# Side-chain swaps in an antibody Fv directed at a DUF2188 protein

The target was a DUF2188 domain-containing protein from Catellatospora: MQRTVYRVMPAGQKWELREGERVVASHDRKEDLVNQARQTARDSKPSQLVIHDGEGRVEDESTYQDDPFPPAG

The starting binder was an antibody Fv: VH: QVQLQESGPGLVKPSETLSLTCTVSGGSISRNSRTWIRQPPGKGLEWIGYITKNGNPHYNPSLKSRVTISVDTSKSQFSLKLSSVTAADTAVYYCATDSGSTVTGGLVFKVWGHGTTVTVSS VL: DIQMTQSPSSVSASVGDRVTITCRASQGVDNVLAWYQQKPGKAPKLLIYAASKLASGVPSRFSGSGSGTDFTLTISSLQPEDFATYYCQQGYILPYTFGQGTKVEIK

Folding the sequences together gives this model.
Amino acid sequence: MQRTVYRVMPAGQKWELREGERVVASHDRKEDLVNQARQTARDSKPSQLVIHDGEGRVEDESTYQDDPFPPAG
Amino acid sequence: QVQLQESGPGLVKPSETLSLTCTVSGGSISRNSRTWIRQPPGKGLEWIGYITKNGNPHYNPSLKSRVTISVDTSKSQFSLKLSSVTAADTAVYYCATDSGSTVTGGLVFKVWGHGTTVTVSS
Amino acid sequence: DIQMTQSPSSVSASVGDRVTITCRASQGVDNVLAWYQQKPGKAPKLLIYAASKLASGVPSRFSGSGSGTDFTLTISSLQPEDFATYYCQQGYILPYTFGQGTKVEIK
Repeated sequence: MQRTVYRVMPAGQKWELREGERVVASHDRKEDLVNQARQTARDSKPSQLVIHDGEGRVEDESTYQDDPFPPAG
Repeated sequence: QVQLQESGPGLVKPSETLSLTCTVSGGSISRNSRTWIRQPPGKGLEWIGYITKNGNPHYNPSLKSRVTISVDTSKSQFSLKLSSVTAADTAVYYCATDSGSTVTGGLVFKVWGHGTTVTVSS
Repeated sequence: DIQMTQSPSSVSASVGDRVTITCRASQGVDNVLAWYQQKPGKAPKLLIYAASKLASGVPSRFSGSGSGTDFTLTISSLQPEDFATYYCQQGYILPYTFGQGTKVEIK
């Protein structure tokens, strides 16, 4: 099952949300970009979001997938 | 100059829980994510899972219901528990940390422990 | 899961030979591809990351290329210490996976 992969990465004085090599969004503040990135990843399920620290190391990772047993409504 | 060392019992009986510890020295356990990888005799490498800097675990789906990775920062250790083992779980077990230094970054294992052999046998 | 397939499974070569190993991913992994060297009884050692970047302390006779699904590790002039098993690894899509390995042995 192929997932869309998003990365939040440092880019000079800013932060970028990337899908592969493509820059989807940027923000000055990491927290603001992370909030947008989580929403973007939820809207593109199945997906994977990797958050990097300022040195490029993996800080956190989340996967987003439809609930196999969704409740009615 | 981070160094990793695996420890734990080398022999585990079928149906029991394999339990291993990785001790981190020469650097902070919290700087990198923490990974377990195994290699059955004469075979290739299999990623077991990892726990991120922020404490979120991700496991290989082939093992997910049987695997727990945890961290004890006060002891500079992280651990692997694999429940309900069979002969198929016989392998050399490695702990590793990611480098994460590239711009296009992904999980890459720069520092490895020496490996510890675990045999599952009656 | 992304299957990583290496070719050949083994290669018999002499010191000084140019050796080429390929790795094919069943789905695109961008450039998030690493190569490792493993000698018997030892842990793997990182050689190449990001498909083409040489890890610190690795001799320049090692090089990597490729992106997407097709990747190559090249040893330009094989040395005695290069007889080992080589693995590719993708770090792009969970679960992270390794190739089955390529053994380079003395001809």

Numbering is sequential along each chain. Binder residues carry the prefix VH or VL, and unprefixed residues belong to the target.

The site comprised several target strands and adjoining loops. CDR-H2 lay along the acidic strand segment Glu59, Asp60 and Glu61, CDR-H1 met Glu55 and Arg57, and CDR-L3 reached Val5, Gln48 and Glu61. All structures and outcomes described here were computed from models of the interface, not measured. Each design was made from the best one so far, called the incumbent.

## VH Leu107 to Glu and VL Ile93 to Phe

In the starting design, VH Leu107 grazed Val58 and VL Ile93 rested on Val5. Swapping them for glutamate and phenylalanine was predicted to diminish binding. The glutamate remained marginal, while the ring reached Arg3 as well as Val5. A charge beside nonpolar Val58, or the ring's bulk, may have outweighed the added contact.

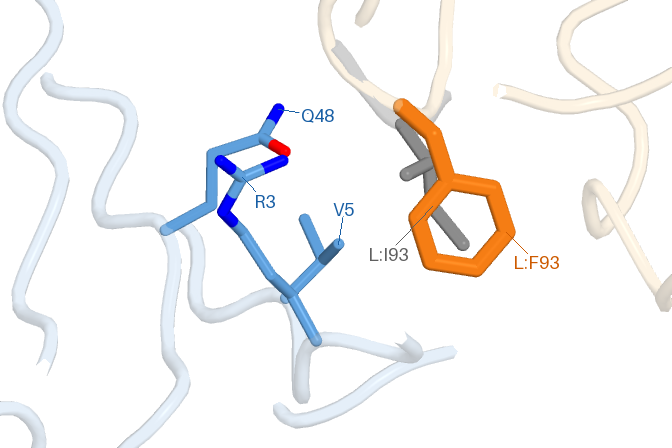
VL Ile93 to Phe is shown with Arg3, Val5 and Gln48, the old side chain in gray, the new in orange and target residues in blue. Only one of the repeated predictions is pictured each time, with dashes for its possible hydrogen bonds; some don't hold up in repeat predictions, and the text doesn't count them.

## VH Asn54 to Asp and VL Tyr96 to Leu

VH Asn54 hydrogen-bonded to Asp60 and the Glu59 backbone, and VL Tyr96 to Glu61. With aspartate and leucine in their places, computed binding fell sharply. The complex could not be modelled reliably, but both swaps removed hydrogen-bond donors facing carboxylates, and the aspartate probably added repulsion.

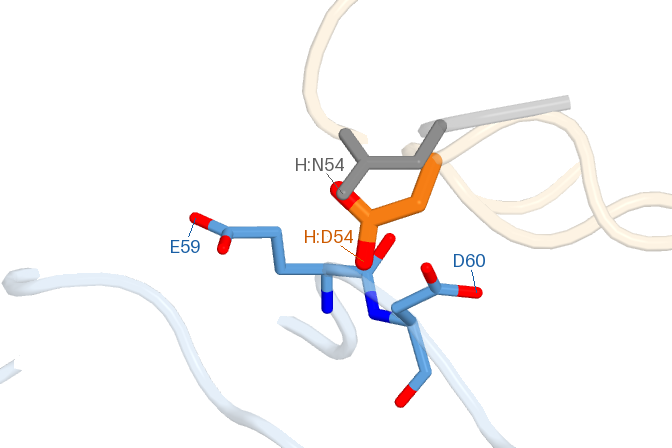
VH Asn54 to Asp is overlaid on the incumbent's pose beside Glu59 and Asp60.

## VL Tyr92 to Phe and VL Leu94 to Val

Both original residues made backbone hydrogen bonds to Gln48, with VL Tyr92 lying against Val5 and VL Leu94 against Gln48 and Glu61. Trimming them left computed binding about level, and the starting design remained the incumbent. The backbone bonds moved to Arg7 and Arg3 respectively, VL Phe92 leaned on Arg7, and VL Ile93 gained Gln48, suggesting an even exchange of contacts.

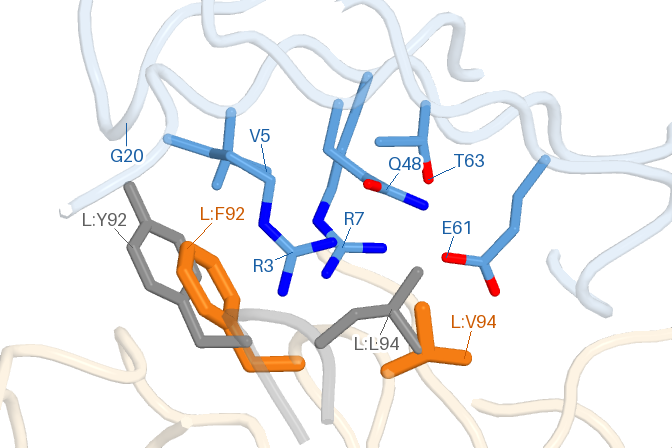
VL Leu94 to Val and VL Tyr92 to Phe appear with Arg3, Val5, Arg7, Gln48 and Glu61.

## VH Thr52 to Tyr, VH Lys53 to Tyr and VH Gly100 to Asp

VH Thr52 hydrogen-bonded to Asp60, VH Lys53 engaged Glu59 and formed a salt bridge with Asp53, and VH Gly100 skimmed Arg57. The design with all three swaps was expected to be a far weaker binder. No dependable pose emerged. Two large rings may have crowded the strand, and the more negative charge probably suited this acidic surface poorly.

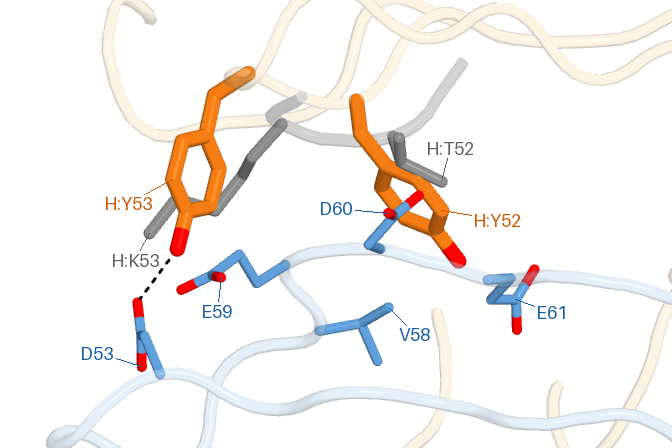
VH Thr52 to Tyr and VH Lys53 to Tyr are shown with Asp53 and Val58 through Glu61.

## VH Val103 to Gly and VL Leu94 to Ala

These swaps shortened VH Val103, which brushed Met9, and VL Leu94, which lay against Gln48 and Glu61. They were predicted to boost binding, and the design became the incumbent. VH Gly103 made no lasting contact, whereas the VL Ala94 backbone bonded to both Gln48 and Glu61. VL Tyr92 settled against Arg7 and moved its backbone bond there from Gln48, which VL Ile93 now touched. The smaller alanine may have let CDR-L3 sit closer, although neither swap was tested alone.

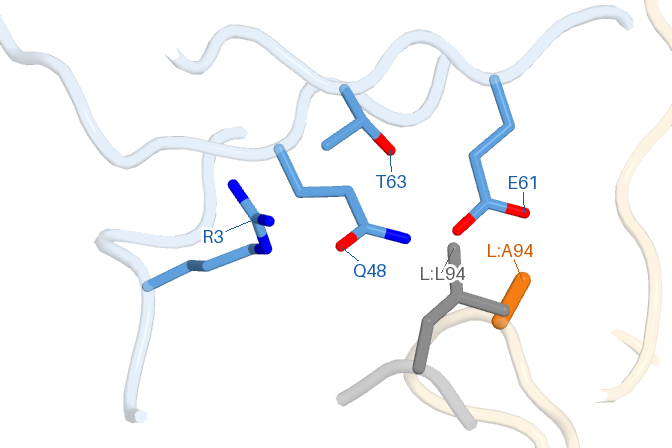
VL Leu94 to Ala is shown among Arg3, Gln48, Glu61 and Thr63.

## VH Gly106 to Pro and VL Gly91 to Arg

Both glycines lay at the edge of Arg7, and VH Gly106 also bordered His52 and Val58. Replacing them was predicted to destabilize the complex severely. The proline had no stable contact and the arginine only grazed Arg7, though hydrogen bonds to Arg57 and Arg3 appeared elsewhere. Proline may have distorted its loop, or the arginines may have repelled each other.

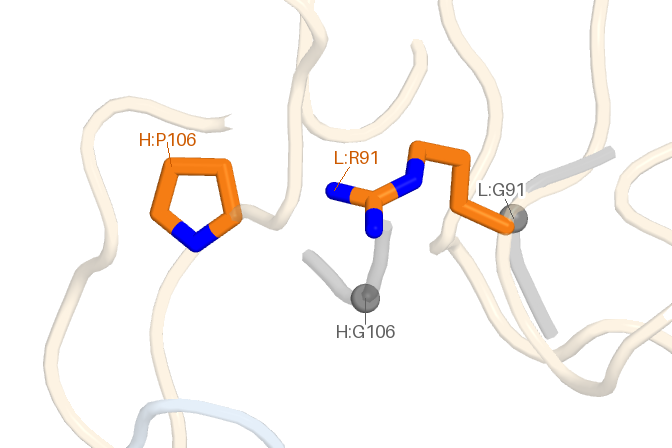
VH Gly106 to Pro and VL Gly91 to Arg are shown with the old binder overlaid on the new pose.

## VH Asn32 to Tyr and VH Thr104 to Asp

VH Asn32 only just reached Arg57, and VH Thr104 lightly touched Met9 and His52. Computed binding went up with tyrosine and aspartate, and both were carried forward. VH Tyr32 lay against Arg57, while VH Asp104 merely brushed Gly56. Aromatic rings pair well with arginine, which offers a likely explanation without excluding a contribution from the aspartate.

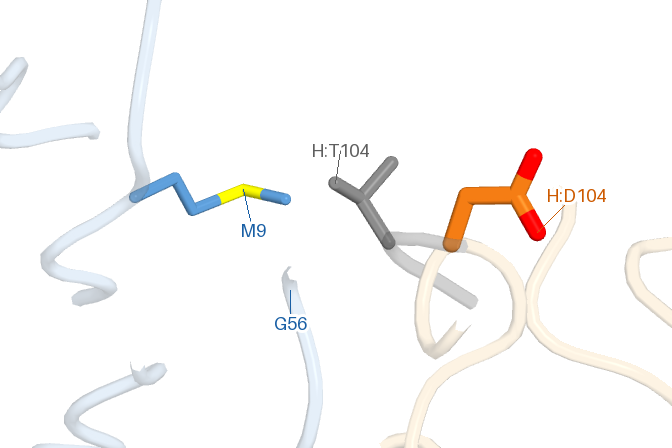
VH Thr104 to Asp is shown near Met9 and Gly56.

## VH Thr52 to Ser and VL Tyr92 to Phe

This design removed a methyl group from VH Thr52, a partner of Asp60, and the hydroxyl from VL Tyr92, which covered Val5 and Arg7. Computed binding dropped steeply. Both new residues kept the old contacts, but VH His58 moved its hydrogen bond from the Glu61 backbone to Asp60, and VL Asp30 left Glu21. These shifts did not readily explain so large a loss.

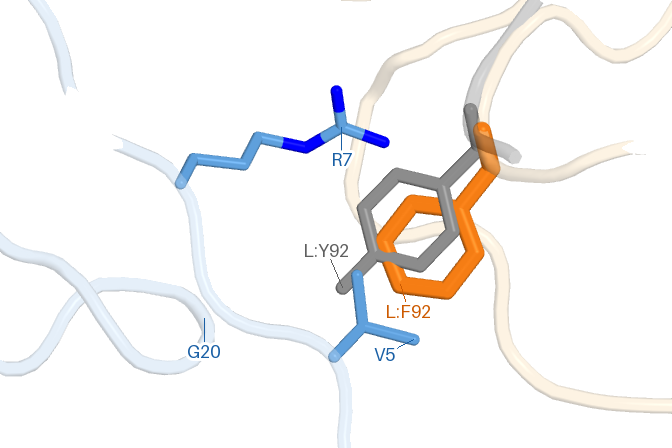
VL Tyr92 to Phe appears beside Val5, Arg7 and Gly20.

## VH Asp98 to Leu, VL Asp30 to Phe and VL Tyr92 to Trp

VH Asp98 skirted Arg57 and Val58, VL Asp30 sat against the similarly charged Glu21, and VL Tyr92 contacted Val5 and Arg7. Larger, more hydrophobic replacements were predicted to diminish binding greatly. The binder could not be placed with confidence, so the cause remained uncertain. Tryptophan may have been too broad, or VH Asp98 may have supported its loop.

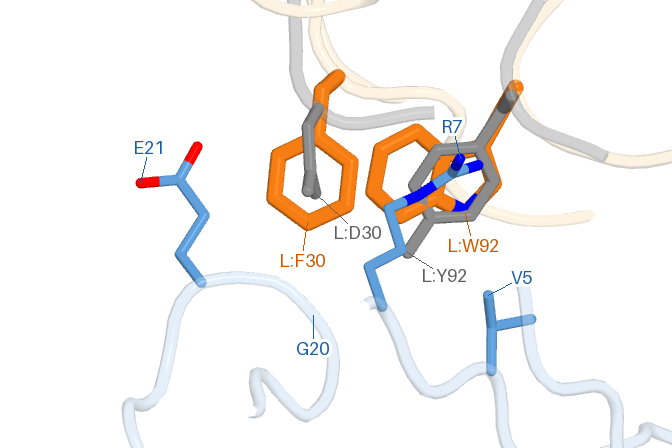
VL Tyr92 to Trp and VL Asp30 to Phe are shown with Val5, Arg7, Gly20 and Glu21.

## VH Tyr50 to Val and VL Gly91 to Tyr

VH Tyr50 donated a hydrogen bond to Glu61, and VL Gly91 scarcely met Arg7. The swaps gave what was expected to be a much weaker binder, with no trustworthy pose. Valine could not supply that bond, and tyrosine, like arginine before it, may have needed more room than the glycine position offered.

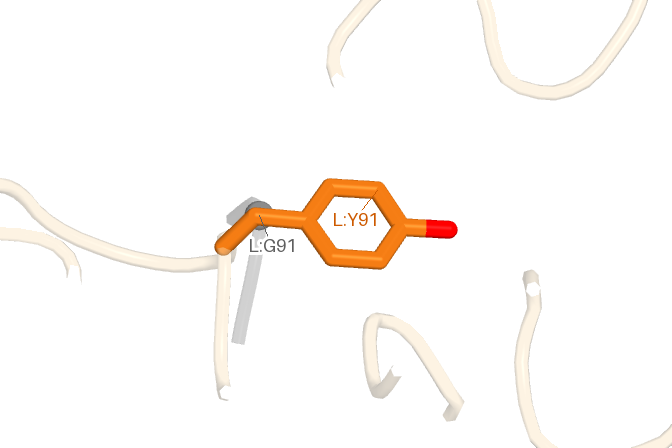
VL Gly91 to Tyr is overlaid on the incumbent's pose.

## VL Asp30 to His and VL Ile93 to Ser

VL Asp30 adjoined Glu21, and VL Ile93 rested on Val5 and Gln48. Histidine and serine were predicted to destabilize the complex markedly. VL His30 kept the Glu21 contact without the like charge, but VL Ser93 retained only Val5. Lost nonpolar packing probably outweighed any electrostatic relief.

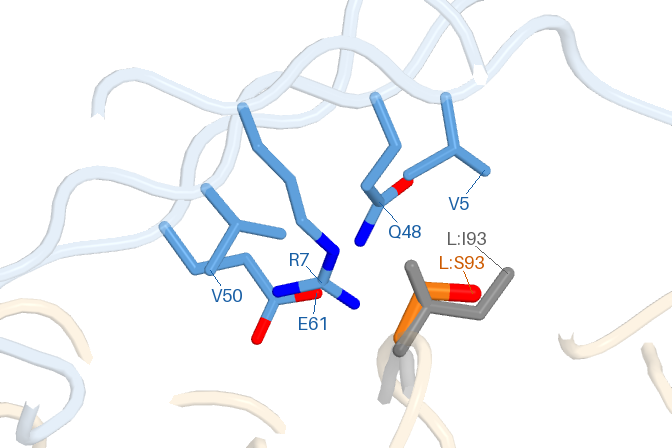
VL Ile93 to Ser is shown among Val5, Arg7, Gln48, Val50 and Glu61.

## VH Tyr32 to Leu and VH Thr52 to Ser

VH Tyr32 lay against Arg57, and VH Thr52 bonded to Asp60. With leucine and serine, computed binding went far down. The serine held Asp60, but VH Leu32 had no steady partner, VH Lys53 lost its packing against Glu59, and VH His58 again switched to Asp60. Removing the ring from Arg57 plausibly contributed, as may the rearrangement of CDR-H2.

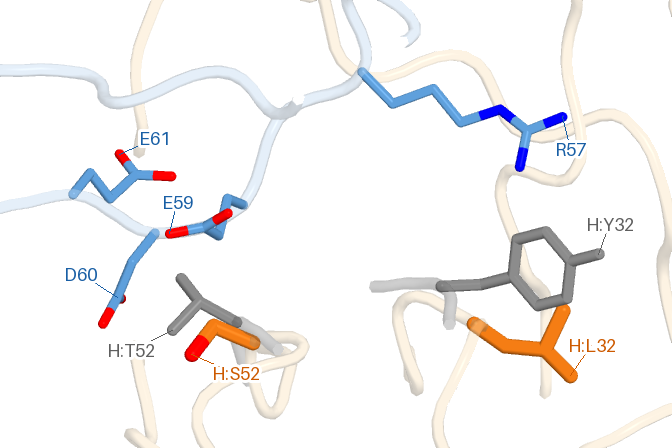
VH Thr52 to Ser and VH Tyr32 to Leu appear with Arg57, Glu59, Asp60 and Glu61.

## VH Ser33 to Val and VL Tyr96 to Val

Valine replaced both VH Ser33, which grazed Val58, and VL Tyr96, which bonded to Glu61. The pair was predicted to diminish binding. VH Val33 gained no firmer hold on Val58, and VL Val96 fell out of regular contact, making the lost hydrogen bond the likelier cause.

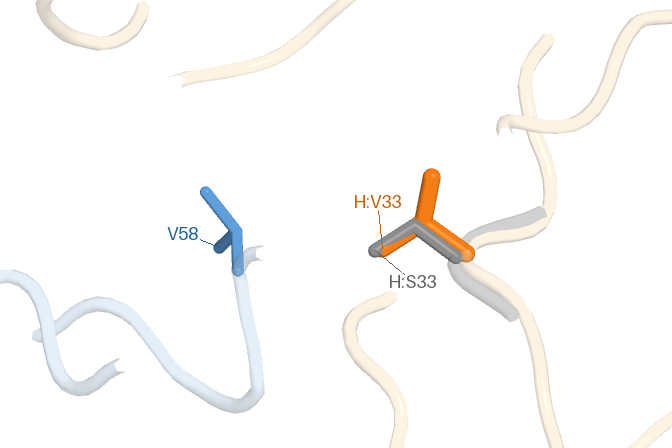
VH Ser33 to Val is shown next to Val58.

## VH Ser33 to Ala, VH Thr52 to Ser and VL Tyr96 to Glu

VH Ser33 bordered Val58, while VH Thr52 and VL Tyr96 bonded to Asp60 and Glu61 respectively. This design was expected to be a far weaker binder, and its placement was unresolved. Putting a carboxylate where a donor had faced Glu61 probably turned attraction into repulsion, though the other swaps may have contributed.

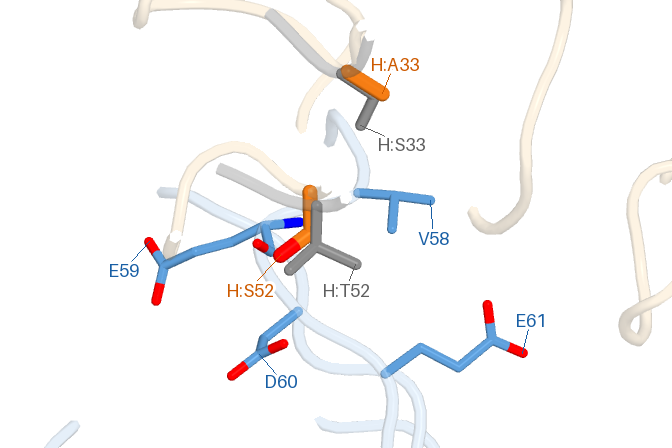
VH Thr52 to Ser and VH Ser33 to Ala are overlaid on the incumbent's pose beside Val58 through Glu61.

## VH Thr52 to Ser, VL Tyr92 to Phe and VL Ile93 to Val

The earlier pair of swaps facing Asp60, Val5 and Arg7 recurred, now with valine replacing VL Ile93 over Val5 and Gln48. Computed binding was essentially unchanged, and the incumbent stayed. The serine and phenylalanine preserved the old contacts, VL Val93 additionally reached Val50, and VL Tyr96 settled against Glu61. Because the pair alone had fared far worse, valine accounted for the recovery in this background, perhaps by fitting the strands more snugly.

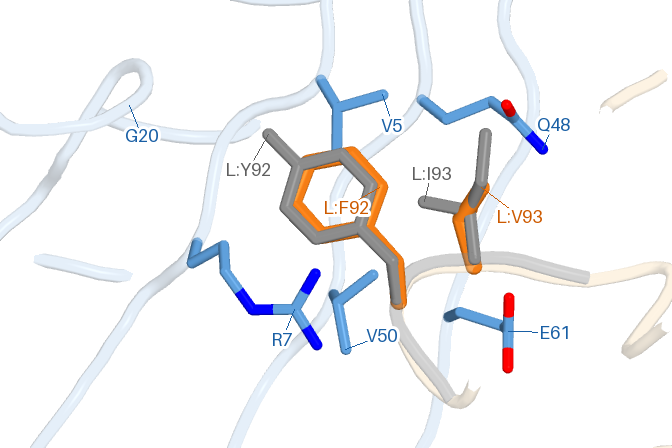
VL Ile93 to Val and VL Tyr92 to Phe are shown with Val5, Arg7, Gln48, Val50 and Glu61.

## VH Gly106 to Leu and VH Leu107 to Ile

Both original residues lightly touched Val58, and VH Gly106 also approached His52. The swaps were predicted to destabilize the complex greatly, and no reliable pose was obtained. Together with the earlier proline, this suggested a need for glycine's small size or flexibility, although neither design isolated that position.

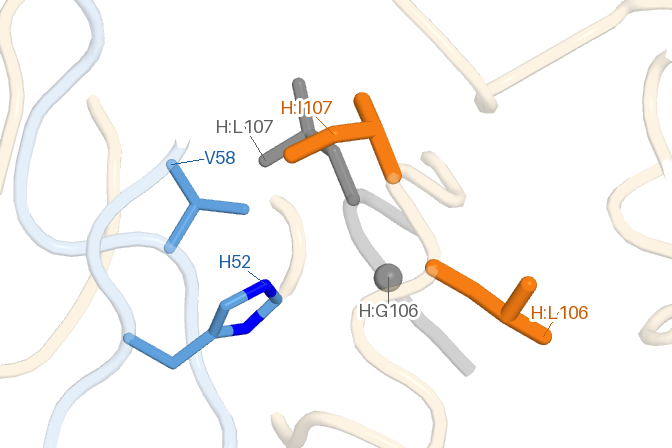
VH Gly106 to Leu and VH Leu107 to Ile appear beside His52 and Val58.

## VH Thr102 to Ser, VL Asp30 to Glu and VL Val32 to Phe

VH Thr102 skimmed Glu55, VL Asp30 adjoined Glu21, and VL Val32 had no consistent target contact. The swaps were predicted to boost binding, giving a new incumbent. VL Phe32 lay against Arg7, and VL Tyr96 added packing to its bond with Glu61. Since VH Ser102 only brushed Arg57 and VL Glu30 still faced Glu21 with a like charge, the new ring seemed the likeliest contributor, though it was not tested alone.

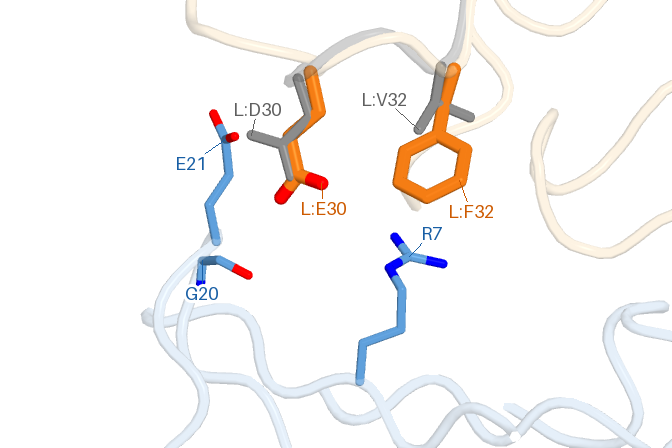
VL Asp30 to Glu and VL Val32 to Phe are shown with Arg7, Gly20 and Glu21.

## The final design and the target's preferences

That last incumbent was the best design overall: VH: QVQLQESGPGLVKPSETLSLTCTVSGGSISRYSRTWIRQPPGKGLEWIGYITKNGNPHYNPSLKSRVTISVDTSKSQFSLKLSSVTAADTAVYYCATDSGSSGDGGLVFKVWGHGTTVTVSS VL: DIQMTQSPSSVSASVGDRVTITCRASQGVENFLAWYQQKPGKAPKLLIYAASKLASGVPSRFSGSGSGTDFTLTISSLQPEDFATYYCQQGYIAPYTFGQGTKVEIK

It carried VH Asn32 to Tyr, VH Thr102 to Ser, VH Val103 to Gly, VH Thr104 to Asp, VL Asp30 to Glu, VL Val32 to Phe and VL Leu94 to Ala. Its interface was modelled with confidence, and it was expected to be a far stronger binder than the starting Fv.

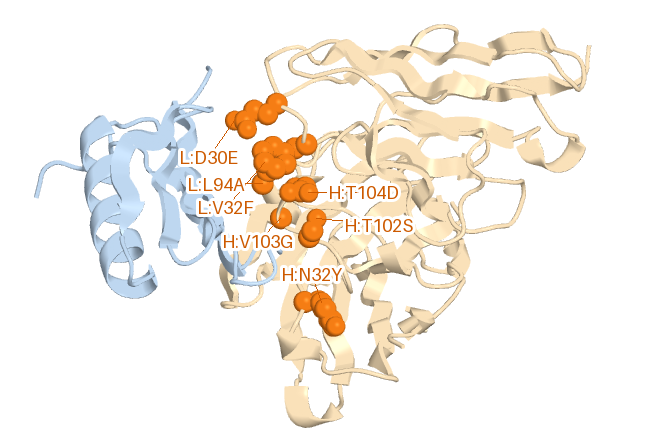
The final complex is shown with the target in pale blue, the binder in pale orange and the changed side chains as orange spheres.

The predictions favored hydrogen-bond donors along the acidic strand: VH Thr52, VH Asn54 and VH Asn56 at Asp60, and VH Tyr50, VH His58 and VL Tyr96 at Glu61, with the VH Lys53 backbone paired to Glu59. They also favored aromatic rings against the target's arginines, namely VH Tyr32 at Arg57, and VL Phe32 and VL Tyr92 at Arg7. Near Val5 and Gln48, they preferred a branched aliphatic residue at VL position 93 and a small one at VL position 94.

Designs fared worse when they removed donors or added acids or bulky rings along the acidic strand, replaced VH Gly106 or VL Gly91, or made VL position 93 polar or aromatic. Serine at VH position 52 was tolerated only in the design containing VL Val93. Because the swaps always came in groups, these computed preferences were firmer for the combinations than for any single residue.